Mutating a minibinder against a manganese transport regulator

The target is the manganese transport regulator from Lactobacillales: MTPNKEDYIKTIYKLGGKDEFVTNKAINQMLDLSAASTTEMLNKLVHDGTVEYIRYKGAKLTQKGIKVAERLIRSHKIWEVFLVNSLGFSGESVHDQAEILEHASSVEMTERLAEFLGNPTHCPHGEEIPPYSE

The starting minibinder is: NVLAGMTPAQIARQIRILDDLEGLFEDARDEQRRRYERRKRRAAAGLPPLPEDEDLVGMTEAEVDKKNLIAIALFQAAKNFAIEMLRKLRQ

Predicted starting complex, target first:
């Protein structure tokens, strides 16, 4: 199974790629992928305008890439809150389901679910949920 | 149990909200199926996919449908918990 563009953007964000360049090695280690696969996808992301790449520094998210990453992370964490608080799942067991569901959820779906949950600011693991921004 | 402390009226409200959320994902499922069929018709006619449908290229019907079905099943499970709790409070 090959990670999609959204998985890479989210990974770069989690590695600190909002504020600084992250190395190709760090990316392929987190995704458990080859250097060749990582380079190929980074070229696509540069073309899409979500990533800025400097050969000796690595990848950093553009403003467009940050927006994509924060929307994905928000959707993921909102689903985790739902699974734990509404369905009684343990906090340790919800990650895989939330990972799948974040890619199915439009902005409208995520925001309606967030409203249902009382607009939580933190996920079940105590981490902040990125706020929605246009 | 996340519903334990709610009144019957509060639980009934949660069921209605979950119904509305399920409906939103059912509507999204119907739209994804329409987009999938449009992409197939255009491919059969030798036309490129519409720009808004390019994310569906290479996907099967089952793959397009899977994520919305998971969400719908989870909302149904949450409603079932709430309905059972409501029955217990009314005994």
């Amino acid at each position: 199974m090959t990670p999609n563009k959204e998985d890479y953007i989210k990974t770069i964000y989690k590695l600190g790629g909002k504020d600084e360049f992250v190395t190709n090695k760090a990316i392929n280690q987190m995704l458990d992928l080859s250097a060749a696969s990582t380079t190929e996808m980074l070229n696509k992301l540069v073309h899409d305008g979500t990533v800025e790449y400097i050969r000796y520094k690595g990848a950093k998210l553009t403003q467009k890439g940050i927006k994509v990453a924060e929307r994905l992370i928000r959707s993921h964490k909102i689903w985790e809150v739902f699974l734990v608080n509404s369905l009684g799942f343990s906090g340790e067991s919800v990650h895989d389901q939330a990972e799948i569901l974040e890619h199915a959820s439009s902005v409208e779906m995520t925001e309606r679910l967030a409203e249902f949950l009382g607009n939580p600011t933190h996920c079940p693991h105590g981490e902040e949920i990125p706020p929605y921004s246009e | 149990n996340v519903l334990a402390g709610m009144t019957p009226a509060q639980i009934a409200r949660q069921i209605r909200i979950l119904d509305d959320l399920e409906g939103l994902f059912e509507d999204a499922r119907d739209e994804q199926r329409r987009r999938y069929e449009r992409r197939k018709r255009r491919a059969a006619a030798g036309l490129p996919p519409l720009p808004e449908d390019e994310d569906l290229v290479g996907m099967t019907e089952a793959e397009v449908d899977k994520k919305n079905l998971i969400a719908i099943a989870l909302f149904q499970a949450a409603k079932n918990f709430a309905i059972e709790m409501l029955r217990k409070l009314r005994q």

Every structure and every change in binding described here comes from computation, not measurement.

1. Problem: Imagine mutating the starting binder's Lys66 to Arg, in helix 3. How does affinity compare? Solution: Predicted affinity is higher. Neither side chain keeps a steady contact with the target, so the contacts do not explain the gain. This candidate becomes the running best.

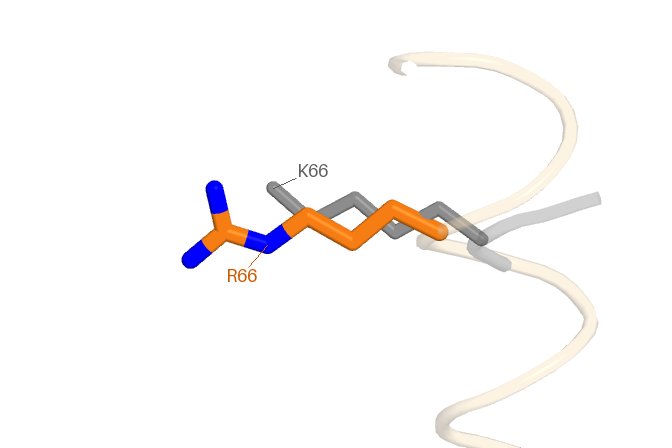
Lys66 to Arg, with the old side chain gray and the new one orange; target residues, blue in close-ups, are too distant to appear here. Each close-up shows one of several predicted models, with close polar atoms joined by dashes; the discussion ignores those that don't recur across predictions.

2. Problem: Is Phe75 to Leu, in binder helix 3, a gain or a loss? Solution: A large predicted gain, and the mutation is kept. Leucine still rests against the target's Trp79 and Phe82 but gives up Leu113. Meanwhile, binder Arg13 and Asp20 form salt bridges with target Glu115 and Arg112, and binder Gln14 hydrogen-bonds to the backbone of target Phe116. The smaller side chain may let helix 1 settle more snugly.

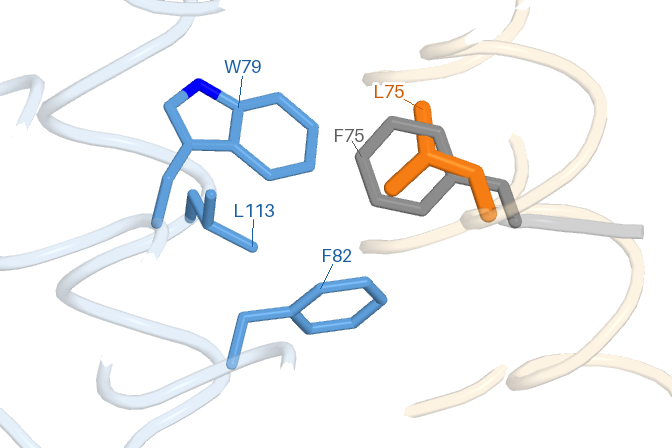
Phe75 to Leu, with target Trp79, Phe82 and Leu113.

3. Problem: Does Lys67 to Ile, in binder helix 3, deserve priority? Solution: Not particularly; predicted binding is about the same. Isoleucine keeps lysine's contact with target Ile100 and adds Ala104, but binder Ile70 loses target Leu101. The changes may cancel out, and Lys67 stays.

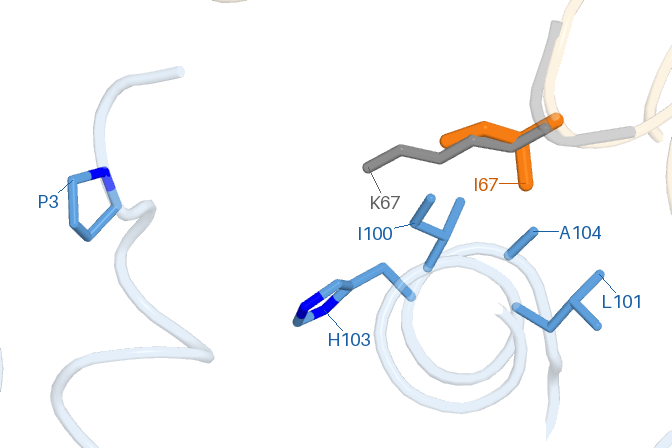
Lys67 to Ile, with target residues including Ile100, Leu101 and Ala104.

4. Problem: Does Gln14 to Phe, in binder helix 1, strengthen binding? Solution: No, predicted binding gets much weaker. Glutamine lies against target Phe116 and hydrogen-bonds to its backbone, a bond that a phenyl ring cannot make. That may be the cause, though this candidate has no reliable modelled complex to inspect. Gln14 stays.

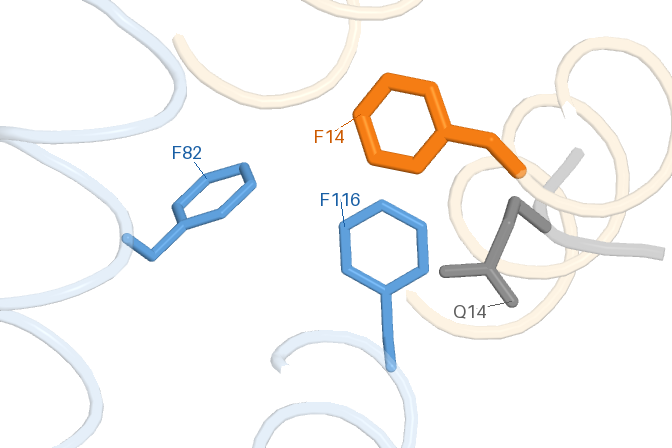
Gln14 to Phe, with target Phe82 and Phe116.

5. Problem: Should a binder with Asn68 to Ile, in helix 3, bind better or worse than the running best? Solution: It is predicted to bind worse, so Asn68 stays. Both side chains only graze target Ala104. Binder Phe25 gains target Ser105, and the contact with target Leu101 passes from binder Ile70 to Leu74. These shifts offer no clear explanation.

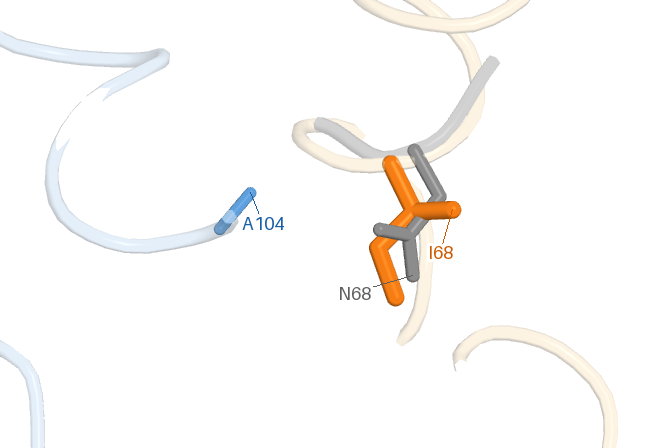
Asn68 to Ile, with target Ala104.

6. Problem: Suppose a candidate differs from the running best only by Gln14 to Ile, in helix 1. How does its affinity compare? Solution: Predicted affinity is far lower, and the mutation is dropped. The binder cannot be placed on the target with confidence. Isoleucine's side chain cannot hydrogen-bond to the backbone of target Phe116, again suggesting that hydrophobic bulk is no substitute for glutamine's amide.

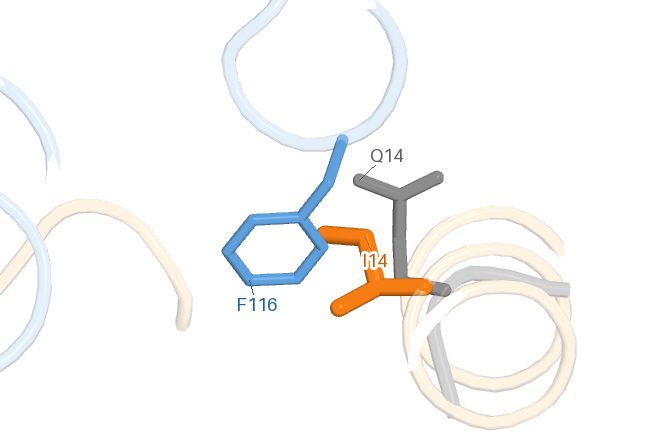
Gln14 to Ile, overlaid on the running best's pose, with target Phe116.

7. Problem: Would you call Asn68 to Leu, in binder helix 3, a gain or a loss? Solution: A large predicted loss. Leucine makes fuller contact with target Ala104, but binder Phe25 loses its own contact there. Binder Arg13 also loses its salt bridge and Gln14 its hydrogen bond, although Val2 gains target Asn85. Leucine may be nudging helix 1 out of place. Asn68 remains.

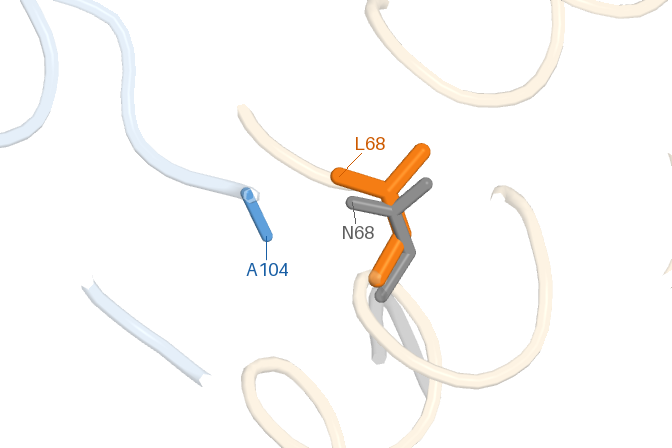
Asn68 to Leu, with target Ala104.

8. Problem: Should I prioritize Leu24 to Arg, in binder helix 1? Solution: No, predicted binding falls sharply, so Leu24 stays. Leucine sits against target Glu108 and Met109, while the arginine candidate yields no dependable bound structure. Despite the nearby negative charge, this spot seems to prefer a compact hydrophobic side chain.

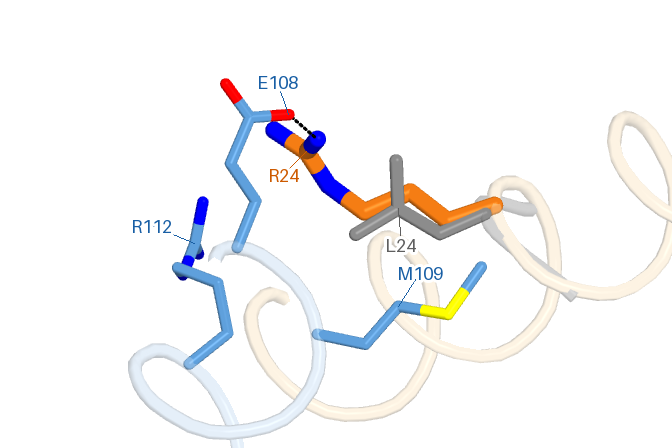
Leu24 to Arg, with target Glu108, Met109 and Arg112.

9. Problem: Does Ile70 to Lys, in binder helix 3, strengthen binding? Solution: Yes, predicted binding is stronger, and the mutation joins the running best. Lysine keeps the contact with target Leu101 while also touching and hydrogen-bonding to Gln97. Binder Leu74 now reaches Leu101 too. Lysine probably suits this mixed surface because its carbon chain can cover the leucine while its amine meets a polar partner.

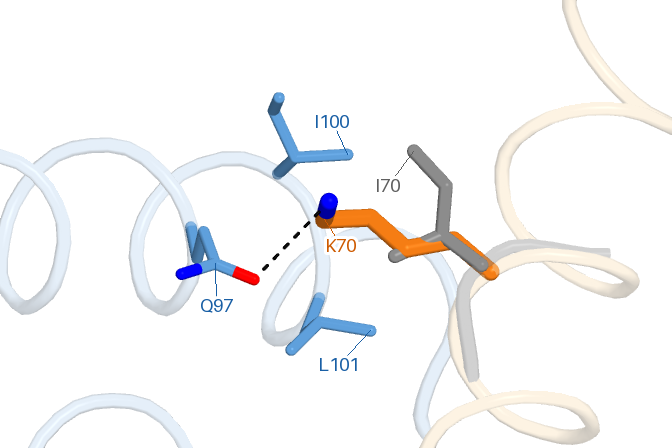
Ile70 to Lys, with target Gln97, Ile100 and Leu101.

10. Problem: Would Lys67 to Trp, in binder helix 3, leave binding better or worse than in the running best? Solution: Worse, according to the prediction. Tryptophan retains target Ile100 and adds Pro3, so lost contacts do not explain the result. The bulky ring may simply fit awkwardly. Lys67 is retained.

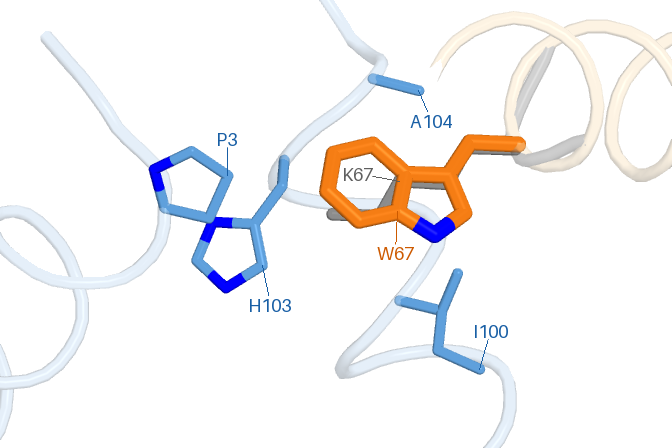
Lys67 to Trp, with target Pro3, Ile100, His103 and Ala104.

11. Problem: Picture the running best with Phe25 to Asp, in helix 1. What happens to affinity? Solution: It is predicted to be far lower, so Phe25 stays. The ring spans target Trp79, Ala104 and Met109, whereas aspartate gives no trustworthy binding arrangement. A short, charged side chain would probably cover this hydrophobic patch poorly and be costly to bury.

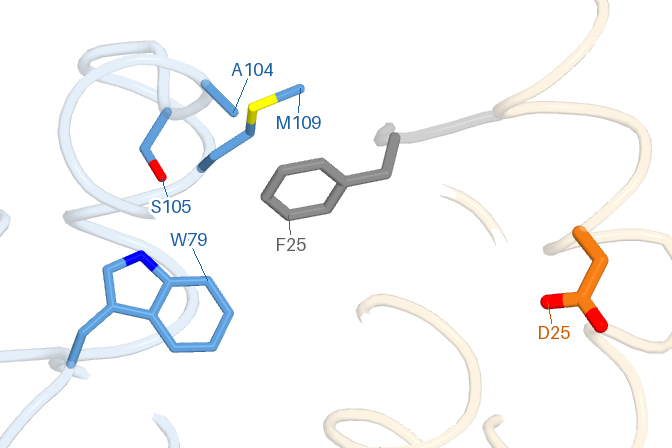
Phe25 to Asp, overlaid on the running best's pose, with target Trp79, Ala104, Ser105 and Met109.

12. Problem: Is Ala78 to Gly, in binder helix 3, a gain or a loss? Solution: The prediction is a wash. Alanine's methyl group meets target Phe82, while glycine only brushes Phe82 and Leu87. New contacts from binder Lys70 to target Ile100 and from binder Leu74 to target Trp79 may compensate. The running best keeps Ala78.

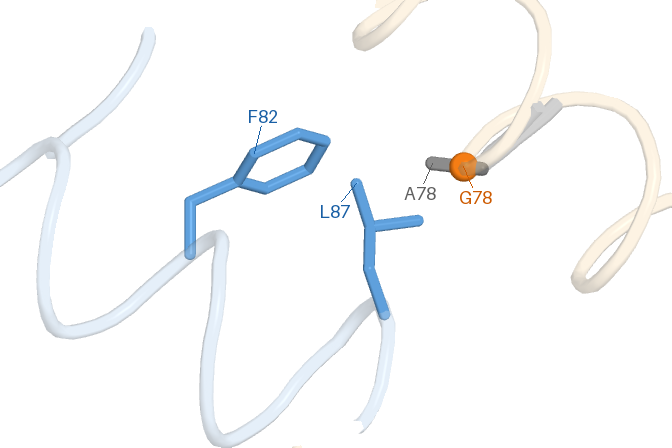
Ala78 to Gly, with target Phe82 and Leu87.

13. Problem: Is Leu24 to Lys, in binder helix 1, worth prioritizing? Solution: No, predicted binding drops steeply. Lysine keeps leucine's contacts with target Glu108 and Met109 and even forms a salt bridge with Glu108. However, binder Leu75 loses target Trp79 and Phe82, binder Lys70 shifts its packing from target Gln97 to Ile100, and binder Arg13 approaches the like-charged target Arg112. The new bridge apparently cannot pay for these disturbances, and Leu24 stays.

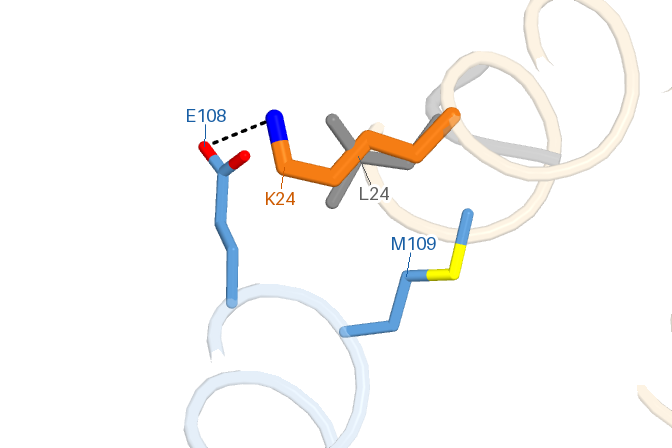
Leu24 to Lys, with target Glu108 and Met109.

14. Problem: Does Ala28 to Ile, in binder helix 1, tighten binding? Solution: No, binding is expected to be much weaker. Alanine makes only glancing contact with target Met109, and with isoleucine the binder's placement becomes uncertain. The larger, branched side chain may crowd the site or strain the helix, but the contacts cannot settle this. Ala28 stays.

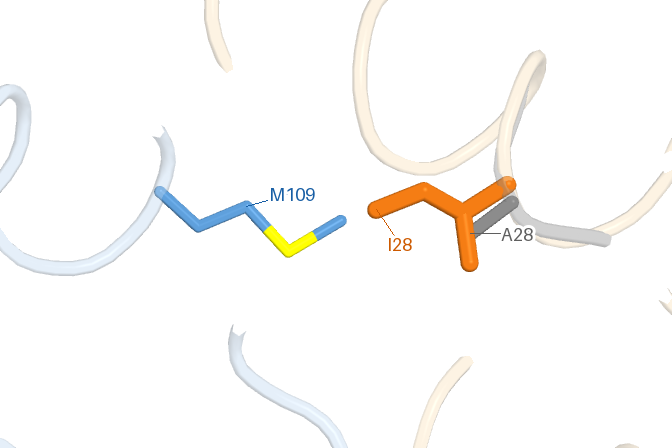
Ala28 to Ile, overlaid on the running best's pose, with target Met109.

15. Problem: Should a candidate with Gln14 to Asn, in helix 1, bind better or worse than the running best? Solution: It is predicted to bind far worse and is set aside. Asparagine still touches target Phe116 but misses the hydrogen bond to its backbone, and binder Lys70 stops packing against target Gln97. With the same amide on a chain one carbon shorter, asparagine probably lacks the reach.

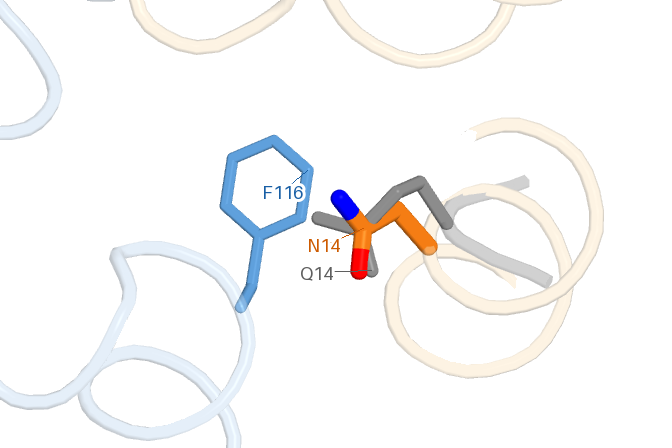
Gln14 to Asn, with target Phe116.

16. Problem: Imagine changing only Phe25 to Val, in helix 1 of the running best. How does affinity compare? Solution: Computed affinity is far lower, and no convincing complex emerges. Valine is hydrophobic but probably too small to span target Trp79, Ala104 and Met109 as the ring does. Phe25 is kept.

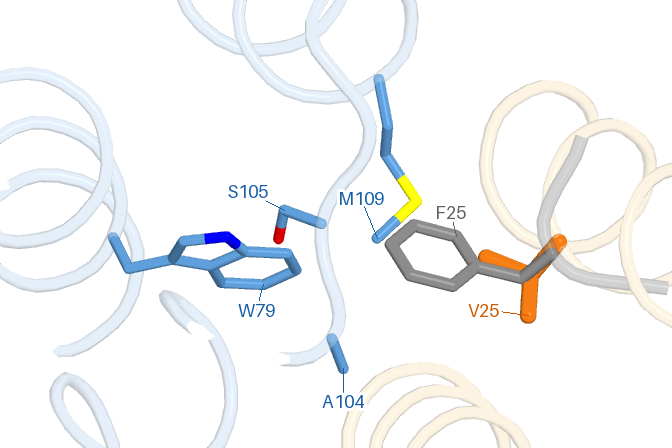
Phe25 to Val, with target Trp79, Ala104, Ser105 and Met109.

The best design overall is candidate 9, which combines Lys66 to Arg, Phe75 to Leu and Ile70 to Lys and is predicted to bind far better than the start. Its sequence is: NVLAGMTPAQIARQIRILDDLEGLFEDARDEQRRRYERRKRRAAAGLPPLPEDEDLVGMTEAEVDRKNLKAIALLQAAKNFAIEMLRKLRQ

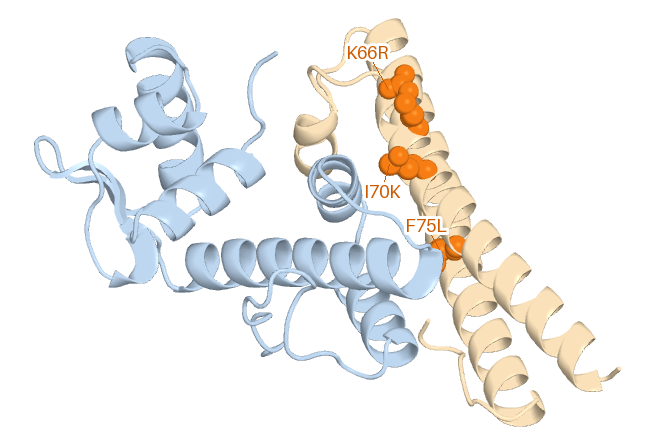
The final complex, with the target pale blue, the binder pale orange and the side chains that differ from the start as orange spheres.

So what does this target want from a binder? The predictions favor two helices covering its hydrophobic surface, supported by well-placed polar contacts. On binder helix 1, they favor the large ring of Phe25 against target Trp79, Ala104 and Met109, an uncharged Leu24 beside target Met109, and Gln14, whose amide reaches the backbone of target Phe116. Binder Ile17, Leu18 and Leu21 add packing and Arg13 and Asp20 add salt bridges, though no mutation tests them.

On binder helix 3, the predictions favor leucine over phenylalanine at position 75, against target Trp79 and Phe82, and lysine at 70, between target Gln97 and Leu101. Binder Ala71 and Leu74, both untested, extend the hydrophobic contact, and Arg66 is preferred for no evident reason. Isoleucine at binder position 67 and glycine at 78 are tolerated.

The predictions argue against charge at binder positions 24 and 25, a small side chain at 25, and anything at 14 that gives up the hydrogen bond. They also disfavor isoleucine at 28, tryptophan at 67, and leucine or isoleucine at 68, even where the new side chain adds a contact.